The target was ComC from Pasteurella.

Target sequence: MSLGWSYTIFQMIQQYQQIRQIEEMLVYEKQDLQHNQQIFERLKQHITQSALTPTLTSQMTKINQYIHQHSHKIVLQSTEWTFHSFPLLNLQFQSYFADFHNFLTTLLTQYPQLKLSKLQLLKIANIEGVSVQVDILLQLQPIEE

Starting binder sequence: DEAETNRLFQRAILAAATAALELMSAESLPNARGITLAVESDDPRRVTARLTIGGTTYRFTIEAA

Predicted starting complex, target first:
Amino acid sequence: MSLGWSYTIFQMIQQYQQIRQIEEMLVYEKQDLQHNQQIFERLKQHITQSALTPTLTSQMTKINQYIHQHSHKIVLQSTEWTFHSFPLLNLQFQSYFADFHNFLTTLLTQYPQLKLSKLQLLKIANIEGVSVQVDILLQLQPIEE
Amino acid sequence: DEAETNRLFQRAILAAATAALELMSAESLPNARGITLAVESDDPRRVTARLTIGGTTYRFTIEAA
Repeated sequence: MSLGWSYTIFQMIQQYQQIRQIEEMLVYEKQDLQHNQQIFERLKQHITQSALTPTLTSQMTKINQYIHQHSHKIVLQSTEWTFHSFPLLNLQFQSYFADFHNFLTTLLTQYPQLKLSKLQLLKIANIEGVSVQVDILLQLQPIEE
Repeated sequence: DEAETNRLFQRAILAAATAALELMSAESLPNARGITLAVESDDPRRVTARLTIGGTTYRFTIEAA
């Protein structure tokens, strides 16, 4: 419980009581904020867990394995999954254009559930042939039910 | 057949991006640094995409017959 000890004494008591009321309000606001943050994080975890099914997780694992096993002619920089309505795969790498074309064509043929959403190709300044920086966004959608 | 149609759409989009990059490399667009392609719609019967080269944006649509 909480809670103790010139112009007139009356005004000093009123100021002290106001400070105490503000301090109690701040403690409640802090506790409420922390509780809401905990609830929000639990809901966020539950939503993330619900978006991933065993089938999607298995497909994501197989796609990751495929990319790493078939990346010997590209300079793989990043493989990143983001989870929204469907899993999104962001690939970043550098390669000769022919190696990029072969890698992407083969990947999309092997995994028809991957759909191309965005592709950016940028020429690399030190050109020894046609070399590109590749940024790809792919959407993983289930094809079978 | 929808999966096959989507596969054909993706190959056509990639072919357009490939052709654009080859034209950049060949000489027609020597100042262009690269291309950006974005798929705008994912309709089972048609796909709309934008291809940006050297600040110019080309829109194209591929429809199933």

All structures and effects on binding described here were computed, and none was measured in an experiment.

The first variant carried Q10K, in the first helix of the binder. Q10 lay against K115 of the target and formed a hydrogen bond to the backbone of L116. The mutation was predicted to weaken binding, and the starting design remained the parent sequence. The variant could not be placed reliably on ComC, but lysine probably failed to reproduce the amide's hydrogen bonding while bringing a positive charge close to K115.

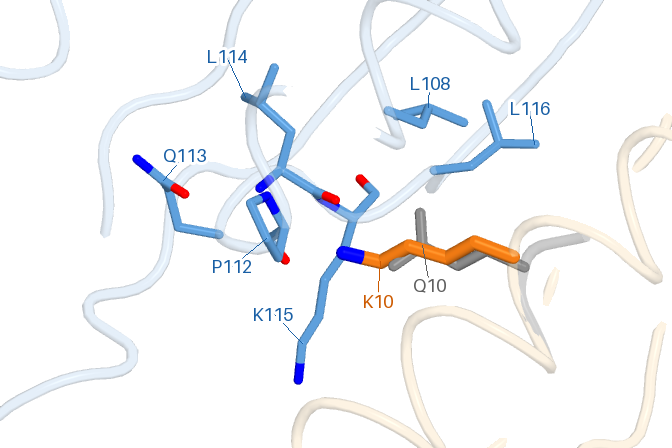
Q10K laid onto the parent pose, with the old side chain in gray, the new one in orange, and target residues including K115 and L116 in blue. These views use one predicted model apiece and draw its polar contacts as dashes; a bond that most other predictions lack is treated as absent in the text.

Further along the helix, M24S replaced a methionine that rested against target K123 and was also hydrogen bonded to it through the binder's backbone. This variant came out behind in the prediction and was dropped. Its contacts were uncertain. Since serine retains the same backbone groups, the likelier loss was the packing of a long nonpolar side chain along the lysine.

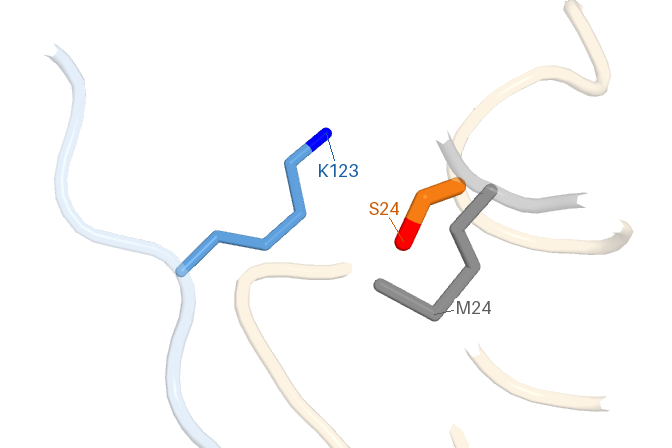
M24S beside target K123.

N6E introduced a negative charge near the start of the helix, where asparagine had been in contact with target K115. Predicted affinity decreased, leaving the parent sequence unchanged. A salt bridge to the lysine might have been expected, but no dependable model of the complex emerged, and the contacts did not explain the result.

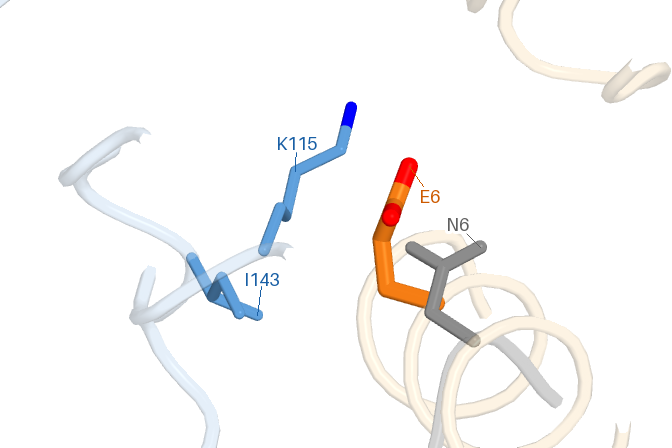
N6E with target K115 and I143.

L37S altered the binder's first strand, which paired with a strand of ComC, at a residue whose backbone was hydrogen bonded to that of target L119. The variant was predicted to bind more weakly and was not kept. Its position on the target was unresolved. Serine can make the same backbone bond, which suggested that the leucine side chain mattered, perhaps as hydrophobic support for the paired strands.

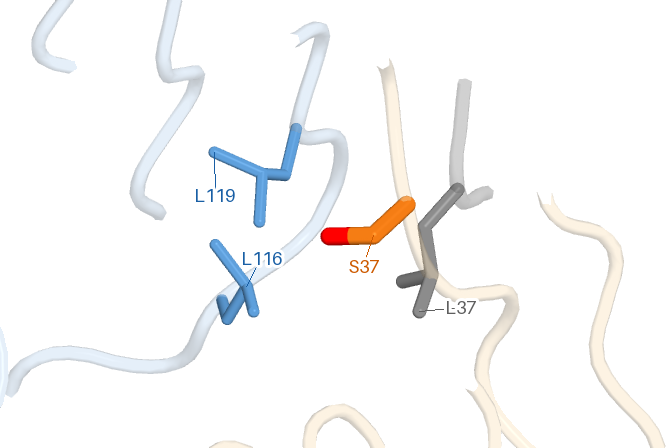
L37S superimposed on the parent pose, near target L116 and L119.

I13L exchanged a helix residue for its isomer at a position where isoleucine only grazed target L116. The mutation was predicted to strengthen binding and became part of the parent sequence. L13 now packed against L116. Elsewhere, binder E2 and A3 gained contacts with target I143 and P112, respectively, and binder N6 formed a hydrogen bond to the backbone of target L114. Leucine branches further from the backbone and suits a helix better than isoleucine, so it may have both reached L116 more easily and helped the start of the helix settle against ComC.

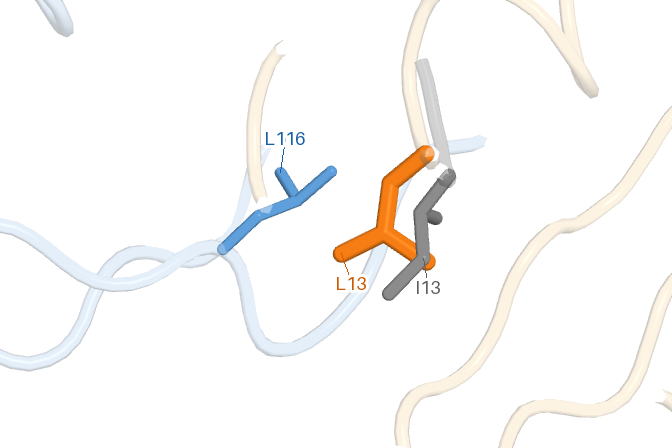
I13L next to target L116.

On this new background, I35P placed a proline in the binder's strand. I35 had packed against target L121 and shared backbone hydrogen bonding with it. Predicted affinity decreased sharply, and the mutation was discarded. No trustworthy bound arrangement was obtained. Proline lacks an amide hydrogen and restricts the backbone, so it probably disrupted the strand pairing.

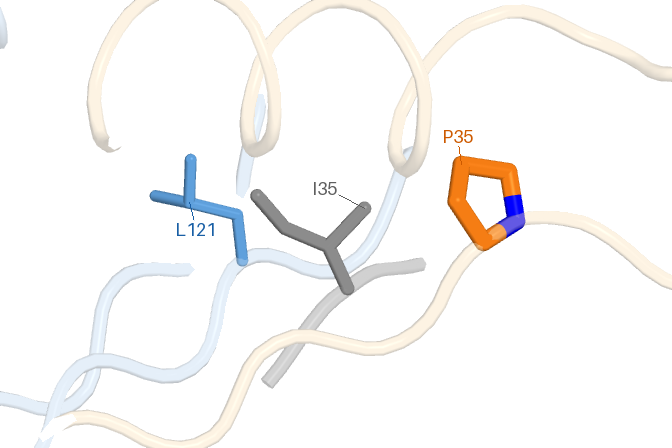
I35P overlaid on the parent pose beside target L121.

V39N changed a strand residue that contacted target S117 and paired with its backbone. The variant came out behind the parent sequence in the prediction and was set aside. N39 kept both interactions and added a hydrogen bond to the backbone of target L116, but the binder shifted. Its E2 lost contact with target I143, and its D42 lost a salt bridge to K115 and a hydrogen bond to Q141. The local gain apparently did not repay these losses elsewhere.

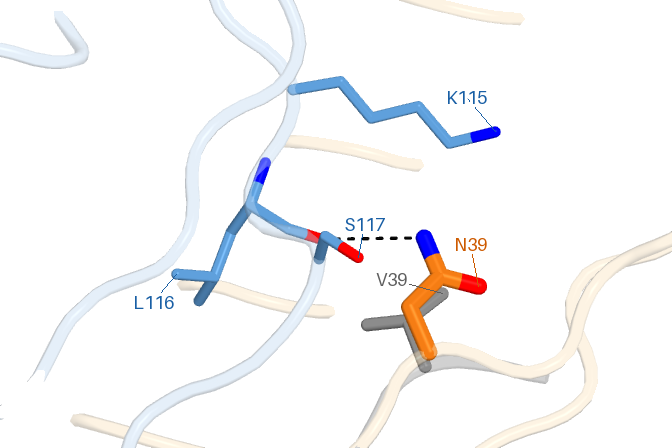
V39N with target K115, L116 and S117.

L37Y put an aromatic ring in place of the leucine whose backbone paired with target L119. It was predicted to weaken binding greatly and was not retained. The complex was too uncertain for contacts to be assigned. Taken with the serine result, this suggested a space fitted to leucine, which tyrosine may have overfilled or burdened with a buried hydroxyl.

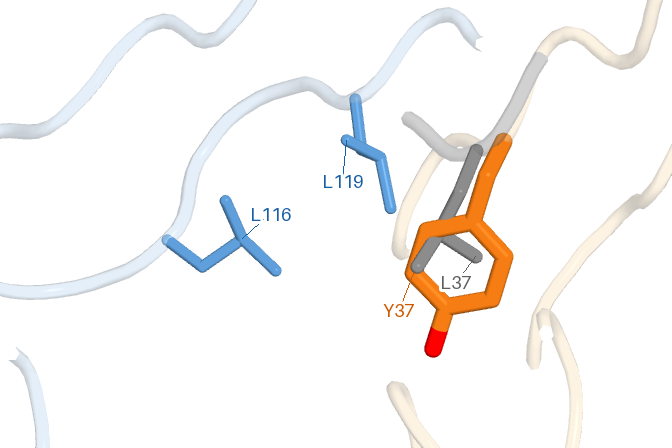
L37Y near target L116 and L119.

Q10R replaced the helix glutamine, which in the current parent sequence touched target L108 and K115 and was hydrogen bonded to the L116 backbone. The variant fell far behind in the prediction and was rejected. Although its binding mode was undefined, arginine shares lysine's length and positive charge, and both results were consistent with a need for a neutral amide beside K115.

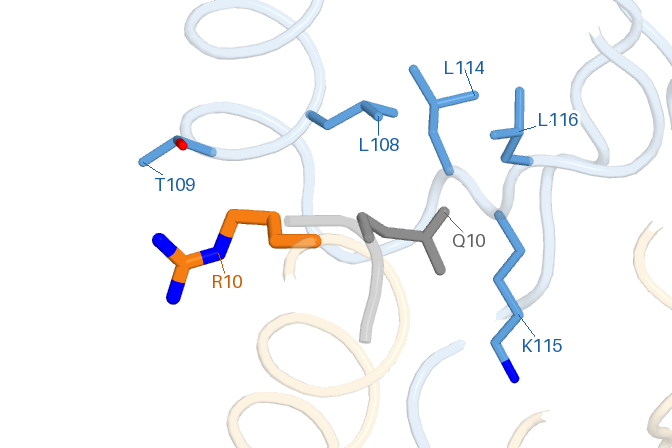
Q10R laid onto the parent pose, among target residues including L108, K115 and L116.

L14H affected the middle of the binder's helix, where leucine lay against F100, H101 and T105 of a target helix. This variant was predicted to bind much more weakly, so L14 stayed. The new contacts could not be established, but a flat, polar imidazole was probably a poor substitute for an aliphatic side chain on this partly hydrophobic surface.

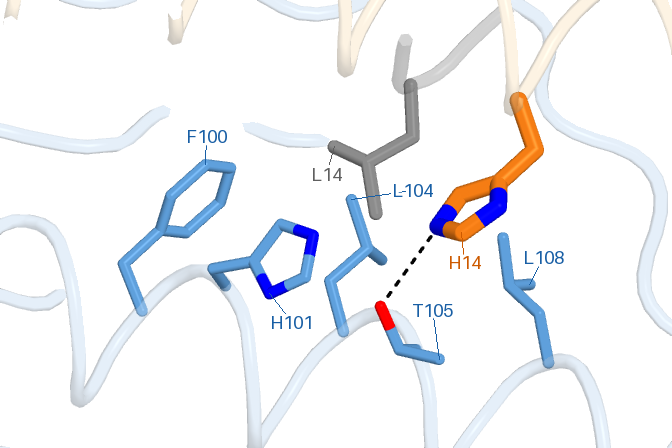
L14H with target F100, H101, L104, T105 and L108.

R7Q removed the charge from a helix position that touched target T109. Predicted affinity was essentially unchanged, and the parent sequence kept its arginine. Q7 formed a hydrogen bond to the T109 backbone and rested against target P112. One set of contacts seemed to have been traded for another of similar value, implying that the positive charge was dispensable.

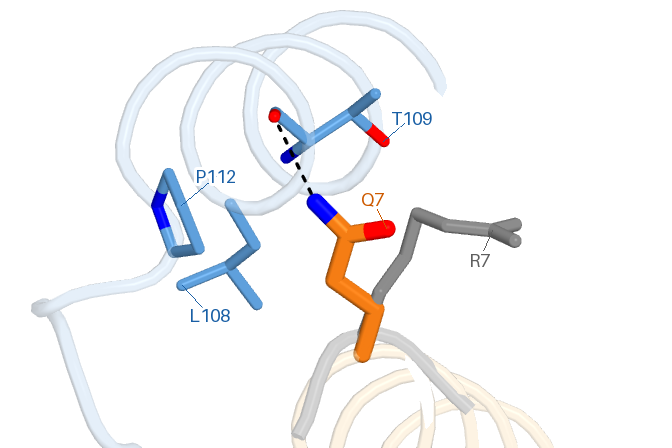
R7Q beside target L108, T109 and P112.

L14E substituted an acid for the leucine that met target F100, H101 and T105. Predicted affinity decreased steeply, and the variant was dropped. It had no well-defined placement on ComC. Burying a carboxylate is costly because it must shed its water, and together with the histidine result this pointed to a preference for nonpolar packing at position 14.

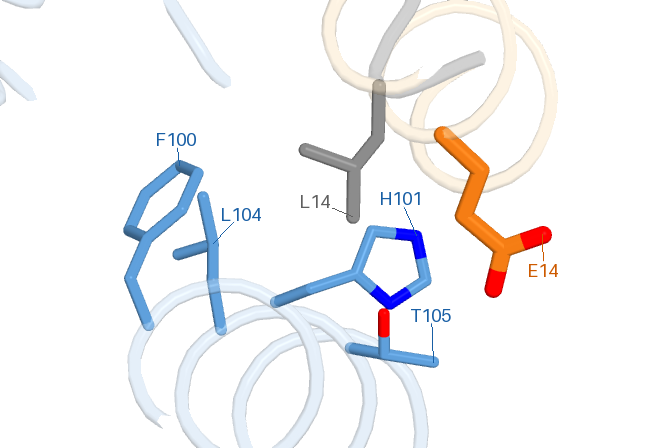
L14E superimposed on the parent pose, with target F100, H101, L104 and T105.

L37S was then tested in the presence of I13L, again removing the leucine that paired with the backbone of target L119. Here it came out far behind in the prediction and was not carried forward. The bound structure remained uncertain. The added packing at position 13 evidently could not replace whatever support L37 gave the strand.

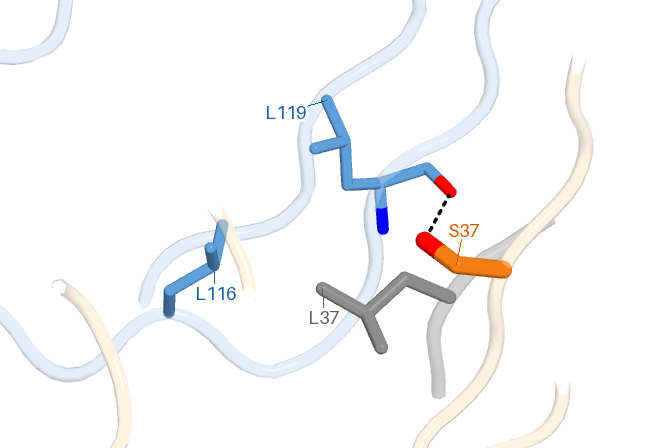
L37S beside target L116 and L119.

At the neighbouring strand position, T36W enlarged a threonine that made only glancing contact with target K118, L119 and Q120. The variant finished about level with the parent sequence in the prediction, and T36 was retained. W36 lay against target Q120 and L122 and formed a hydrogen bond to Q120, while binder L37 gained packing against L119. The added contacts did not account for the neutral result, although a partly exposed ring may have gained too little to offset its loss of mobility.

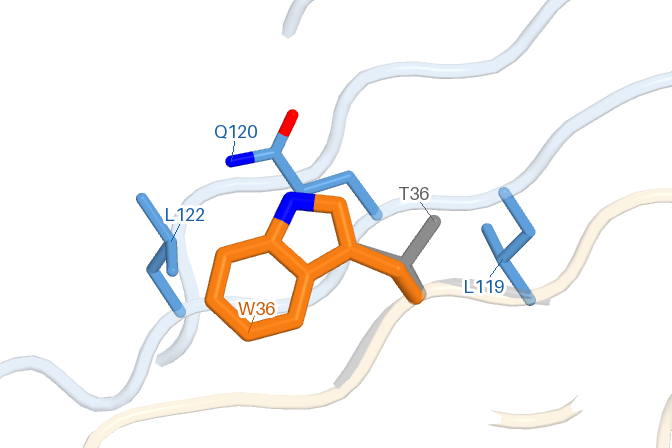
T36W with the old binder laid onto the new pose, near target L119, Q120 and L122.

A17H introduced a larger side chain where a helix alanine just reached target L119 and L121. The mutation was predicted to weaken binding severely and was discarded. No reliable geometry was available for the variant. The alanine's sparse contacts need not have meant spare room, and histidine may have wedged a polar ring between the binder's helix and the target.

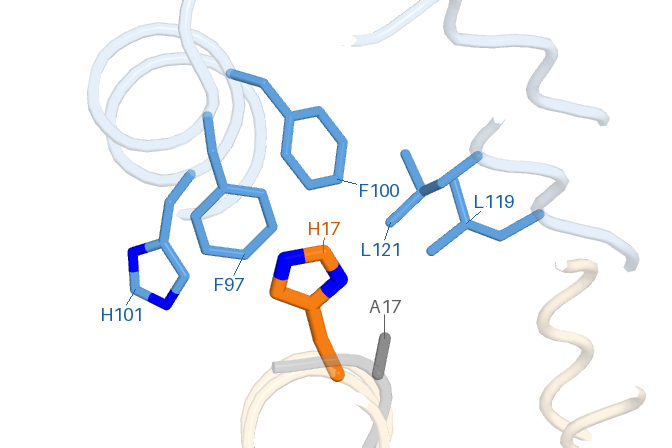
A17H overlaid on the parent pose, with target F97, F100, H101, L119 and L121.

R7P replaced the helix arginine that lay against target T109 with proline. The variant was predicted to bind far more weakly, and the parent sequence stood. Its interface could not be defined. Because glutamine had been tolerated here, the likely cause was distortion of the helix by proline rather than loss of the arginine.

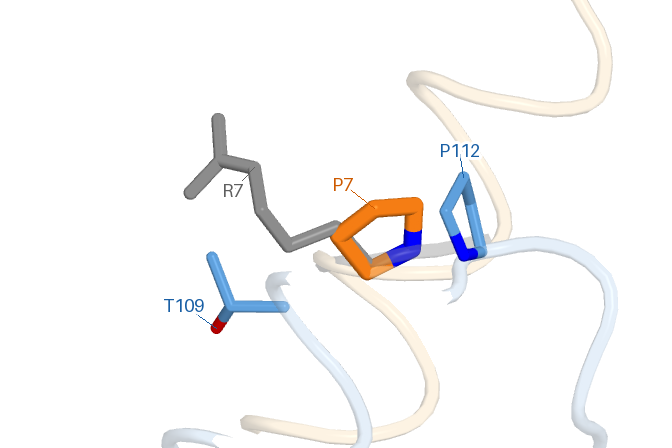
R7P laid onto the parent pose beside target T109 and P112.

L21Y placed tyrosine at a helix position where leucine contacted target F97 and K123. Predicted affinity increased greatly, and the parent sequence became I13L+L21Y. Y21 preserved both contacts and extended to target L121 and V132. The larger ring appeared to fill a hydrophobic recess between the target's helix and strands that leucine had only partly occupied. The contrast with L37Y illustrated how strongly the same substitution could depend on its surroundings.

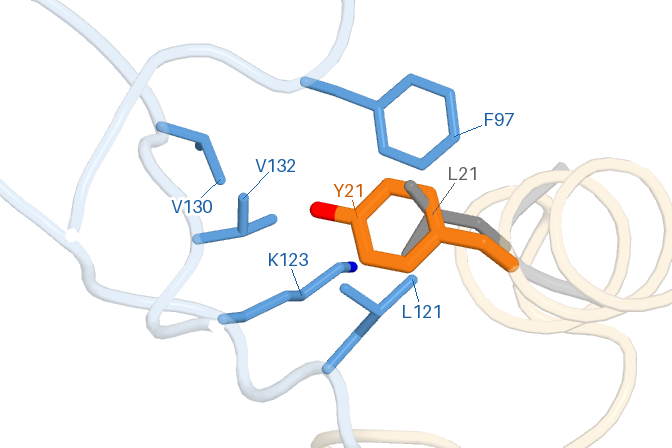
L21Y among target F97, L121, K123, V130 and V132.

In this double mutant, L37A shortened the strand leucine whose backbone was bonded to target L119. It came out far behind in the prediction and was not kept. The variant could not be positioned with confidence. Alanine is nonpolar, so polarity alone seemed unlikely to explain the results at this site, and serine, tyrosine and alanine together suggested a need for a hydrophobic side chain of about leucine's size.

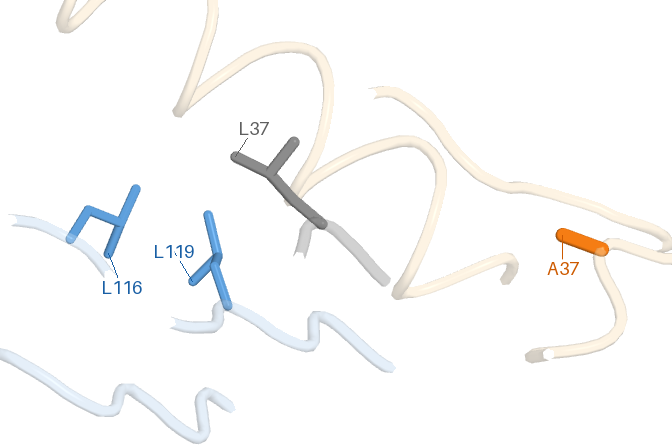
L37A superimposed on the parent pose, with target L116 and L119.

L13V put a smaller residue in place of the helix leucine that packed against target L116. The mutation was predicted to weaken binding, and L13 was retained. V13 had no persistent contact with ComC. Although binder L37 gained packing against target L119, binder R7, Q10 and L14 lost their contacts with target T109, L108 and F100, respectively. Like the original isoleucine, valine branches at the beta carbon, and it probably lacked the reach and helical preference needed to seat the helix closely.

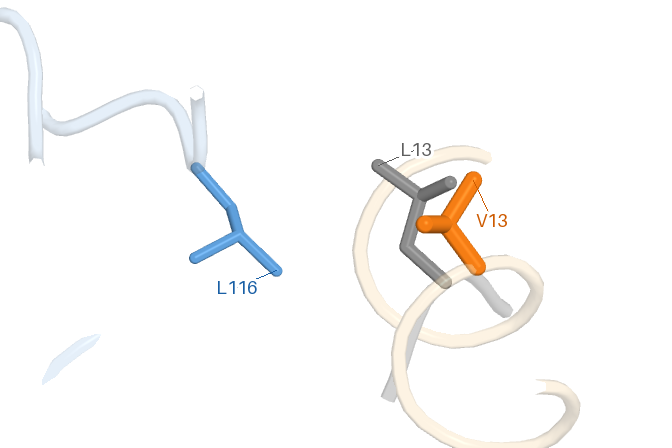
L13V next to target L116.

The best design in the series was I13L+L21Y, which had a confidently modelled interface and was predicted to bind much more tightly than the starting design.

Final binder sequence: DEAETNRLFQRALLAAATAAYELMSAESLPNARGITLAVESDDPRRVTARLTIGGTTYRFTIEAA

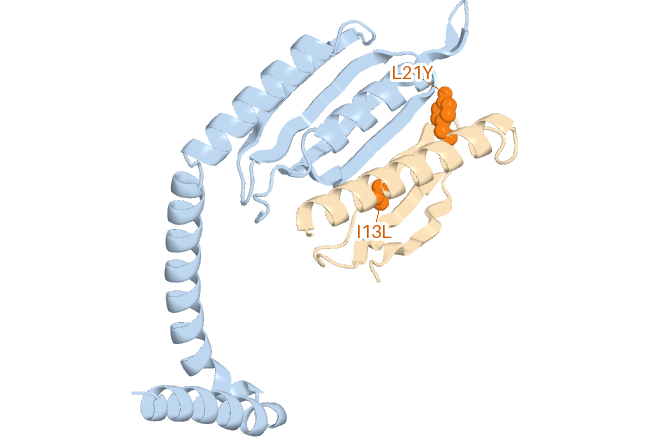
The whole final complex, with ComC in pale blue, the binder in pale orange, and the side chains that differed from the start, L13 and Y21, as orange spheres.

Overall, the predictions favored a binder that paired a strand with ComC and laid a helix over the adjoining hydrophobic surface. Binder R33, I35, L37 and V39 made backbone hydrogen bonds with target K123, L121, L119 and S117, respectively, with isoleucine preferred to proline at 35, valine to asparagine at 39, and leucine to both smaller and larger residues at 37. On the helix, the favored side chains were leucine at 13 against target L116, leucine at 14 against F100, H101, L104 and T105, and tyrosine at 21 among F97, L121, K123 and V132. These were accompanied by a small residue at 17, methionine at 24, and neutral amides at 6 and 10 that bonded to the target's backbone.

The predictions disfavored proline in the helix or strand, an acid at binder position 6, positive charge at 10, beta branching at 13, polar residues at 14, a bulky polar ring at 17 and a short polar side chain at 24. Glutamine at 7 and tryptophan at 36 were tolerated without benefit. The mutations that raised predicted affinity were those that extended nonpolar packing from the helix while leaving the strand pairing intact.